# Fitting a minibinder to a DUF3870 protein

Let's begin with an arginine. It stood on a helix of our target, a DUF3870 domain-containing protein from Bacillales, offering a positive charge right beside a stretch of mostly nonpolar strands. Every structure and binding effect I describe here was predicted by computer, and none was measured at the bench.

Here was the target: MNQEKQNDQVLVAGFAQLPKGTPVFELQKVIGCVLVVDTQTHIIEKATFTFIQAITNEFLATIVEGRSIMDDLEVITKDMEKKLLIPPQKATIQSFVSARNRYLEER

And here was the starting minibinder, 63 residues long: HRELTRAEINGVARRALELMLEEAIEKGYMDPETGEFYPEYNEAFLDIFENYAAQLIEEVARA

Co-folded model of the target and the binder:
């Protein structure tokens, strides 16, 4: 059917609760993850997170973009564990997994 | 159906999150004083977030 590339993209979103009691996150409560995914290849074409600091969101994009939402979960989460040396690391990973689960449910 | 820039996607994501939190408080899915989420509403949060993100992307793509 689709020998030609039809740029068939979907948006999925996920979130996780930030650690309570930290001054950095008391105003935000949650961290969100929004992924734009090519449904034919399952490649994450664009990714963002909802941190206030643009540099954090951009760094996370470099870990996630270009990887397969279907096949590369372990690679992505291990990179986050190794490279994201900030207190909300676990919440960030959970927000990505949340978005991935939405993709798997709806696809 | 224009392609959104990275800055536009981030702006949509952040705004959608704000709207999700507002609606969650209004509907009683979250305690506004403690910020505690009730786990049984997790799917409702996801639905709200995705719906706002999709709406905002359509608005940006039309502009």
């Amino acid at each position: 059917m689709n020998q030609e590339k039809q740029n068939d993209q979907v948006l999925v979103a996920g979130f996780a609760q930030l650690p309570k009691g930290t001054p950095v996150f008391e105003l935000q409560k949650v961290i969100g993850c929004v992924l734009v995914v090519d449904t034919q290849t399952h490649i994450i074409e664009k990714a963002t997170f909802t941190f206030i600091q643009a540099i954090t969101n951009e760094f996370l994009a470099t870990i996630v973009e270009g990887r397969s939402i279907m096949d590369d979960l372990e690679v992505i989460t291990k990179d986050m564990e190794k490279k994201l040396l900030i207190p909300p690391q676990k919440a960030t990973i959970q927000s990505f997994v949340s978005a991935r689960n939405r993709y798997l449910e709806e696809r | 159906h224009r392609e959104l820039t990275r800055a536009e996607i981030n702006g949509v994501a952040r705004r959608a999150l704000e709207l999700m939190l507002e609606e969650a408080i209004e509907k009683g899915y979250m305690d506004p004083e403690t910020g505690e989420f009730y786990p049984e509403y997790n799917e409702a949060f996801l639905d709200i977030f995705e719906n706002y993100a999709a709406q905002l992307i359509e608005e940006v793509a039309r502009a």

That arginine was the target's R102. The binder laid two helices across the neighboring strands, with helix 1 running past target residues K46 to I52 and helix 2 passing over L11 to F15 and alongside R102. Each design made one substitution in the best sequence so far, which I'll call the parent. Try guessing each result as we go.

## 1. N10R

On helix 1, the binder's N10 made hydrogen bonds to the target's T48 and to the backbone of its F49. Following N10R, the target was predicted to be bound far worse than by the parent. The binder could no longer be placed reliably, so I have no new contacts to describe. Arginine was probably too long to reproduce the bonds of a short amide, and the parent stayed.

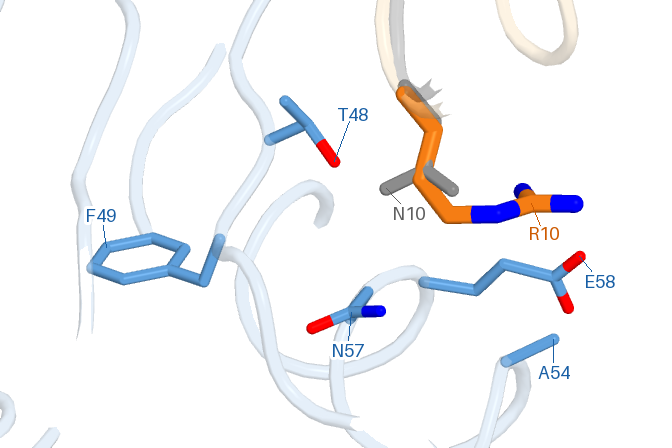
N10R near target T48, F49, N57 and E58, with the old side chain in gray, the new one in orange and the target's residues in blue. Only one of the repeated predictions is pictured each time, with dashes for its possible hydrogen bonds; the text follows the consensus of the predictions, so the two can differ.

## 2. R6N

One turn earlier, the binder's R6 formed a salt bridge with the target's E65. Once R6N was made, the modelled interaction remained about as strong as the parent's. The asparagine only grazed target K46 and E65. I take it that this bridge contributed little, as is common when water competes for the charges. R6 was retained.

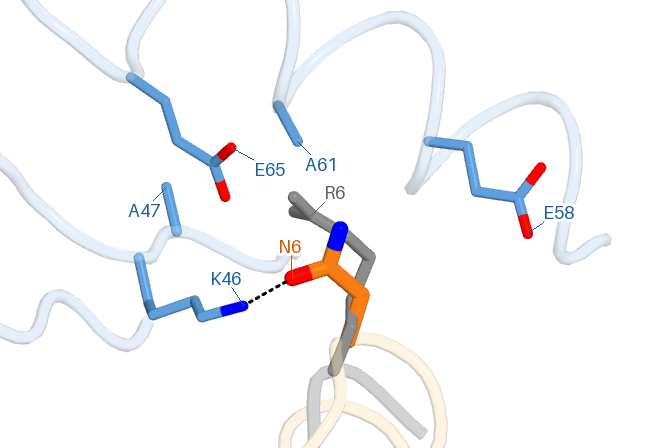
R6N beside target K46, E58 and E65.

## 3. F45V

Over on helix 2, the binder's F45 rested against the target's F15. Given F45V, binding was expected to improve, and this design became the parent. Valine touched the same F15, so the contacts alone did not explain the gain. Perhaps the smaller side chain fitted more easily around a ring that several binder residues shared.

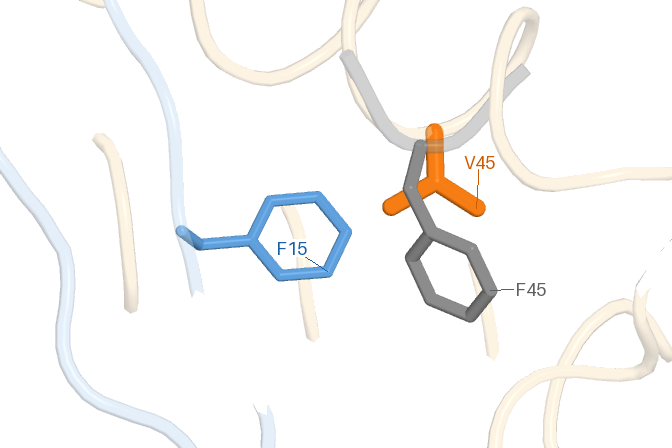
F45V next to target F15.

## 4. L46H

Next door, the binder's L46 lay against target G14, F15 and R102. In the prediction, L46H made binding little different, and leucine stayed. Histidine kept F15 and R102, let go of G14, and formed a hydrogen bond to the target's S98. That new polar contact may have paid for the lost packing.

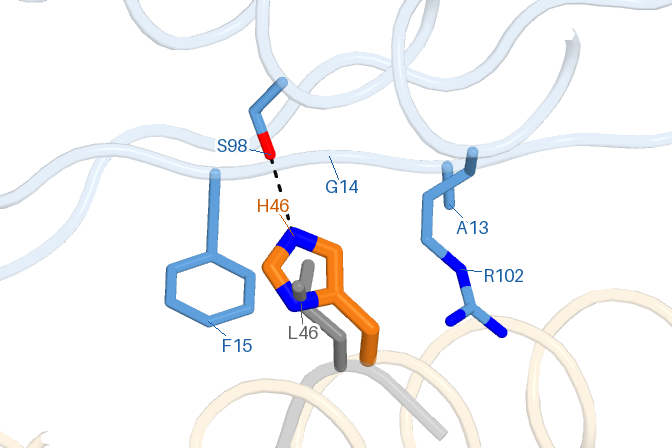
L46H among target G14, F15, S98 and R102.

## 5. L17N

Back on helix 1, the binder's L17 nestled against target V30 and T50. Carrying L17N, the binder was severely impaired in computed binding relative to the parent, and the substitution was dropped. Asparagine held on to T50 but lost V30. Elsewhere, binder M20 left target F15, while binder E50 gained packing against R102. A polar amide was likely a poor replacement where leucine had covered nonpolar surface.

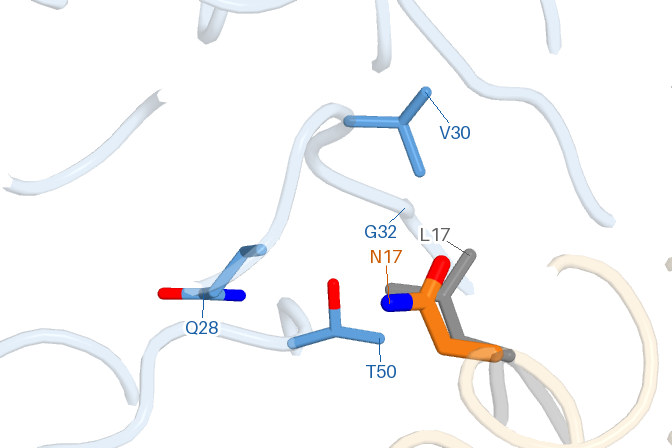
L17N with target Q28, V30, G32 and T50.

## 6. E50Q

The binder's E50, on helix 2, had several jobs. It touched target V12 and A13, hydrogen-bonded to the A13 backbone and formed a salt bridge with R102, though it also sat near the negative E106. Following E50Q, the target was predicted to be held less well than by the parent, which stayed.

Glutamine touched V12 and bonded to the backbone of target L11 and A13, but the salt bridge was gone. Helix 1 picked up contacts with target K46, T48 and F51, while binder I9 and A53 lost T48 and L11, respectively. The additions apparently could not make up for the missing charge.

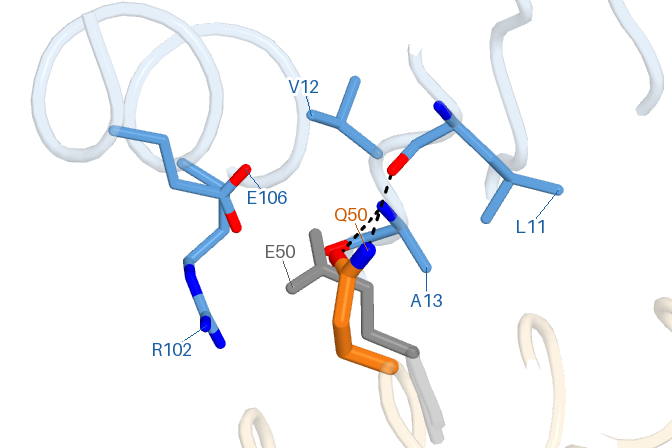
E50Q near target L11, V12, A13, R102 and E106.

## 7. L46M

This design returned to the binder's L46 and its contacts with target G14, F15 and R102. Once L46M was made, the computed interaction weakened, so leucine remained. Like histidine, methionine kept F15 and R102 and lost G14, but it made no hydrogen bond to the target's S98. That lack of compensation could be why the two replacements fared differently.

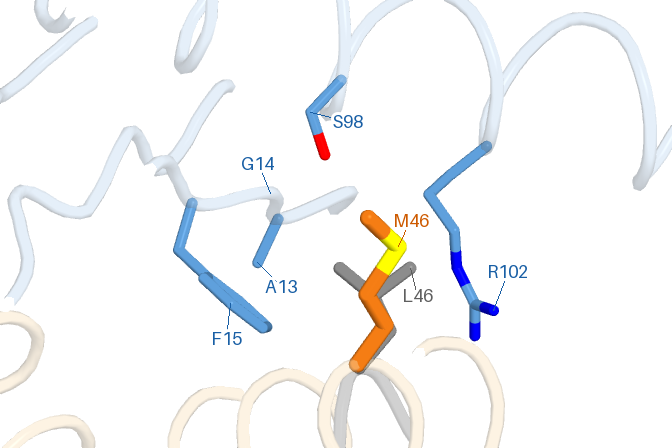
L46M among target G14, F15, S98 and R102.

## 8. N10R

Here the binder's N10, still bonded to target T48 and the F49 backbone, was replaced in a parent that now carried V45. Given N10R, expected binding was again greatly diminished, and no dependable arrangement of the complex emerged. A change on the other helix had presumably done nothing to accommodate arginine here. N10 stayed.

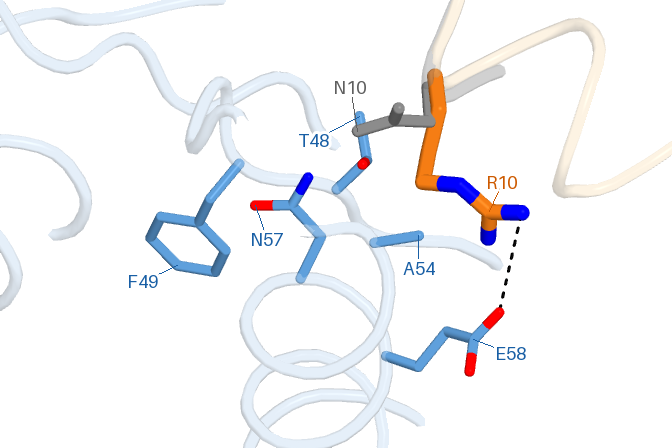
N10R beside target T48, F49, N57 and E58.

## 9. F49W

The binder's own F49, on helix 2, lay over target A13, G14, G32 and V34. In the prediction, F49W made binding far weaker, and it was set aside. The binder's position was too uncertain to read contacts from. Glycines and alanine leave a shallow floor on a sheet, and I suspect that this one had room for a phenyl ring but not for tryptophan's larger indole.

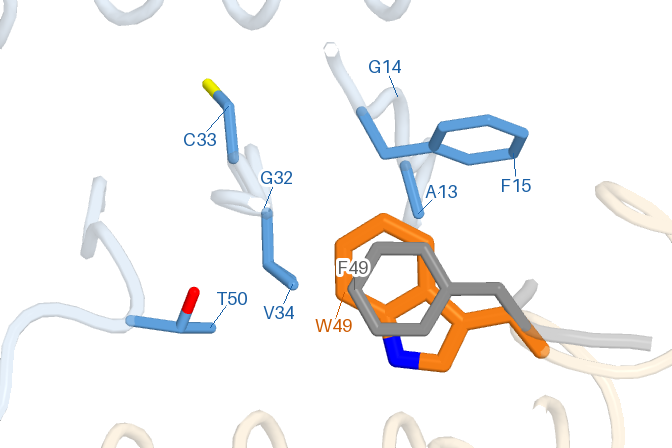
F49W with target A13, G14, G32 and V34.

## 10. D47Y

Also on helix 2, the binder's D47 paired its charge with the target's R102. Carrying D47Y, the binder fell behind the parent in modelled binding and was not kept. Tyrosine found no lasting partner on the target. Binder M20 also lost target F15, and binder E50 was no longer close to E106. Losing the salt bridge seemed the simplest explanation.

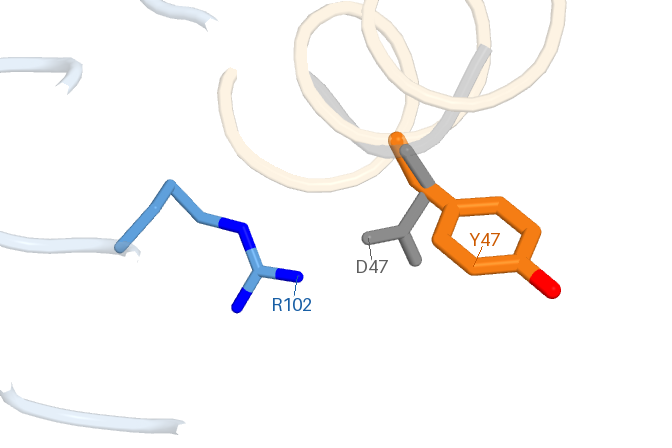
D47Y near target R102.

## 11. I57Y

Farther along helix 2, the binder's I57 touched the target's L11. Following I57Y, the target was predicted to be bound far better than by the parent. Tyrosine kept L11 and also reached target V36. Its long, flat ring probably covered nonpolar strand surface that isoleucine had left open. This design, with V45 and Y57, became the parent.

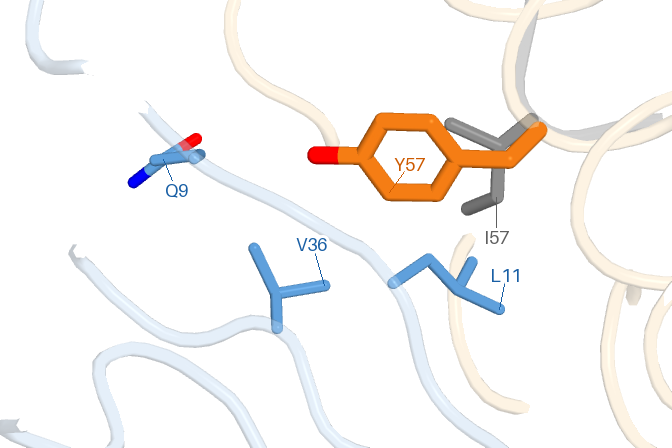
I57Y beside target Q9, L11 and V36.

## 12. E50F

In this parent, the binder's E50 still touched target V12 and A13, bonded to the A13 backbone and paired with R102. Once E50F was made, the modelled interaction was undermined, and glutamate stayed. Phenylalanine lay against target L11, V12 and A13 but made neither polar contact, and binder L46 lost touch with R102. Extra nonpolar packing seemed a poor trade at this position.

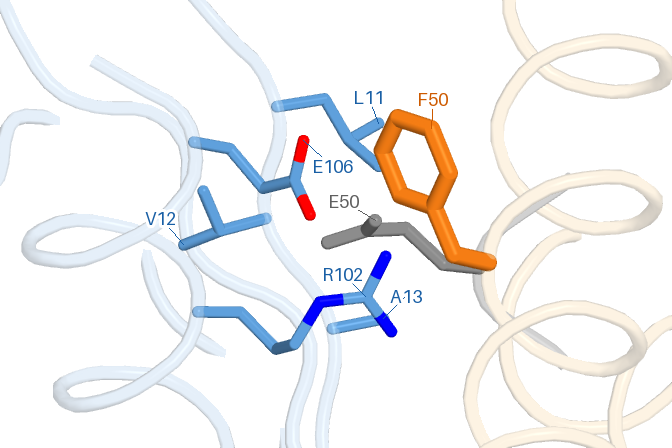
E50F with target L11, V12, A13 and R102.

## 13. Y57V

The binder's Y57 spanned target L11 and V36. Given Y57V, binding was expected to diminish, so tyrosine was retained. Valine reached only L11, just as isoleucine had. Both branched side chains had now missed V36 and trailed tyrosine, which supported the idea that reach mattered here.

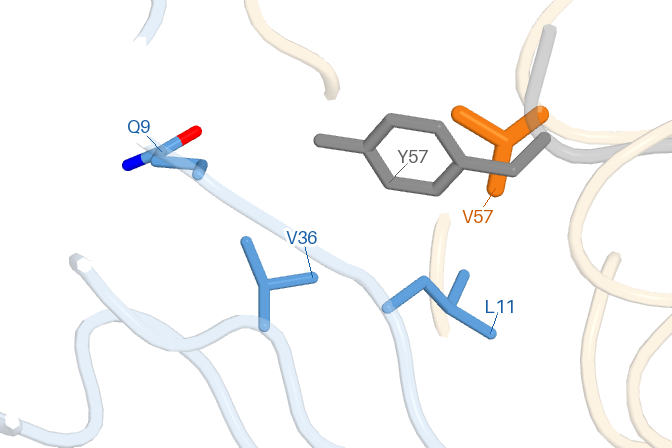
Y57V beside target Q9, L11 and V36.

## 14. R14D

On helix 1, the binder's R14 leaned on the target's T50. In the prediction, R14D left binding about where it was. Aspartate merely brushed target F49 and T50. Since the side chain could be shortened and its charge reversed with so little effect, this position probably bore little of the load. The parent kept R14.

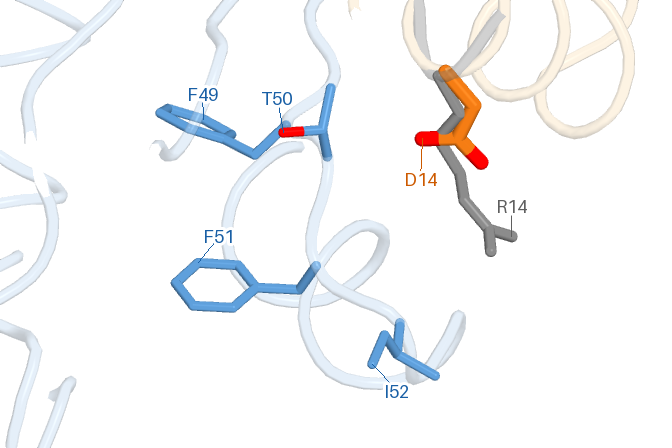
R14D near target F49, T50, F51 and I52.

## 15. E50K

Recall that the binder's E50, besides its contacts with target V12 and A13, sat near both the positive R102 and the negative E106. Carrying E50K, the binder was impaired in predicted binding relative to the parent, which stayed.

Lysine kept only the packing against A13, and binder D47 now lay near the like charge of E106. Amide, aromatic and basic replacements had all lost the bridge to R102, suggesting that it was worth more than any repulsion from E106 cost.

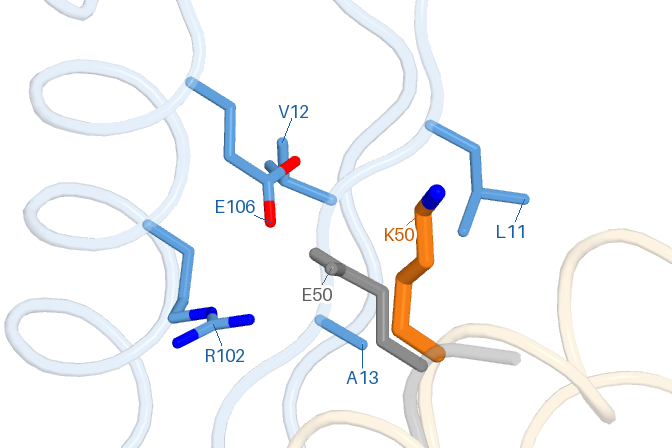
E50K with target A13, R102 and E106.

## 16. D47S

The binder's D47 supplied another salt bridge to the target's R102. Following D47S, the target was expected to be bound less tightly than by the parent, and aspartate remained. Serine scarcely reached the arginine. With both a small and a bulky replacement falling short, the lost charge looked a likelier cause than size.

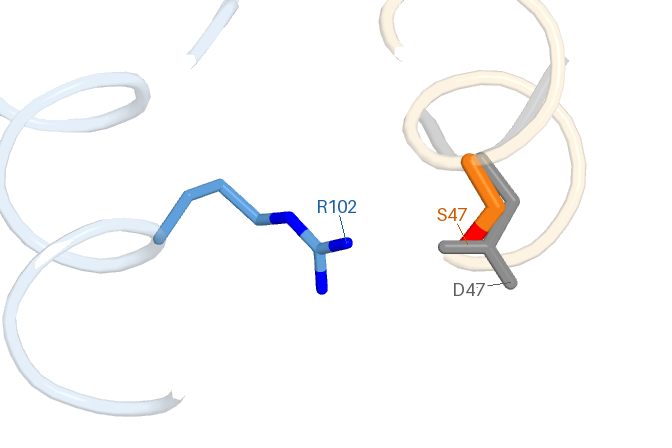
D47S near target R102.

## 17. I9F

On helix 1, the binder's I9 sat against target K46 and T48. Once I9F was made, the computed interaction was strengthened. Phenylalanine kept both contacts and added target V34, V36 and A47, while binder A53 came to rest on V34. The ring likely filled spare room over the strands, next to the patch that binder Y57 covered. F9 joined V45 and Y57 in the new parent.

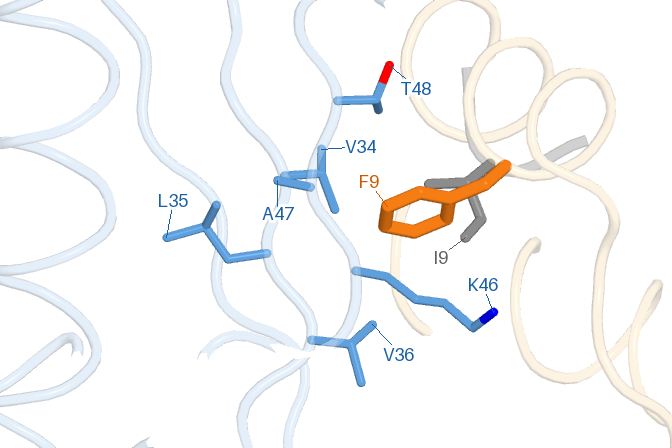
I9F among target V34, V36, K46, A47 and T48.

## 18. A53F

The binder's A53, on helix 2, now had its methyl group on the target's V34. Given A53F, expected binding fell steeply, and alanine was kept. The ring touched target L11 and V34, and other binder residues gained contacts with target A13, F15 and Q17.

However, binder N10 lost its bond to the target's F49 backbone, binder A13 left V34, and binder L46 left G14. My reading is that the added bulk shifted both helices out of their close fit.

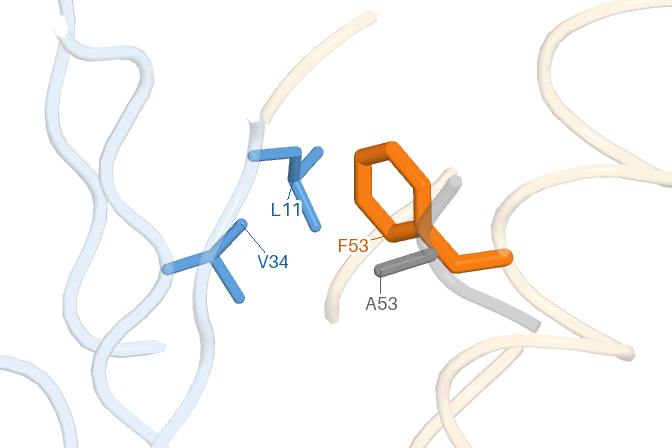
A53F next to target L11 and V34.

## 19. E36V

In the loop between the helices, the binder's E36 touched target Q17 and K20 and formed a salt bridge with that lysine. In the prediction, E36V made no appreciable difference to binding. Valine only skimmed the two residues, so this bridge between loops was probably dispensable. The parent stayed as it was.

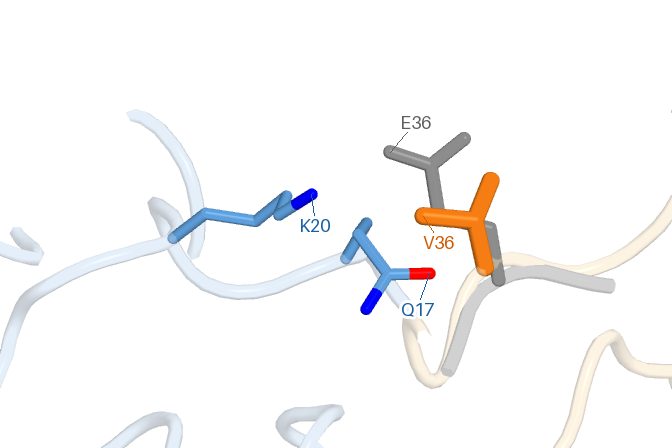
E36V beside target Q17 and K20.

## What the predictions favored

The best design overall was design 17, which carried I9F, F45V and I57Y. It was predicted to bind far better than the starting sequence, and its interface was modelled with confidence.

Here was its sequence: HRELTRAEFNGVARRALELMLEEAIEKGYMDPETGEFYPEYNEAVLDIFENYAAQLYEEVARA

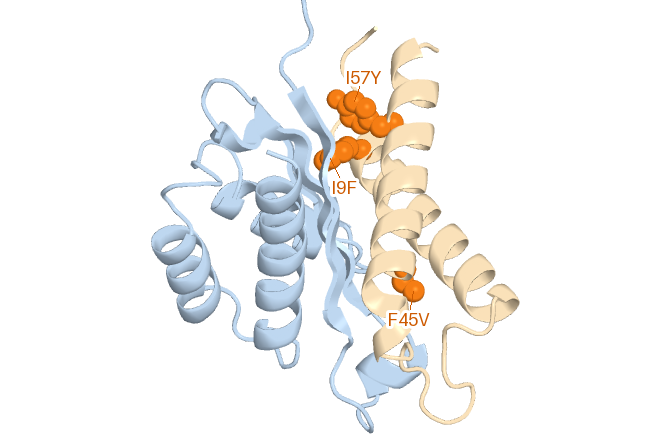
The whole final complex, with the target in pale blue, the binder in pale orange and the side chains from I9F, F45V and I57Y as orange spheres.

So what did this target want? The predictions favored aromatic side chains at binder positions 9 and 57, where phenylalanine and tyrosine together covered target L11, V34 and V36. Elsewhere on the binder they favored a close match in size: valine over phenylalanine at 45, phenylalanine over tryptophan at 49, and a small alanine at 53. Leucine suited position 17, against target V30, and also position 46, where histidine did about as well and methionine did worse.

Among polar contacts, they favored asparagine at binder position 10, bonded to target T48 and the F49 backbone, and acidic side chains at 47 and 50, facing the arginine we began with. Binder positions 6, 14 and 36 each tolerated the one replacement tried. The changes to avoid, on these predictions, were extra bulk at binder positions 10, 49 and 53, a polar side chain at 17, and the loss of either negative charge at 47 or 50 beside the target's R102.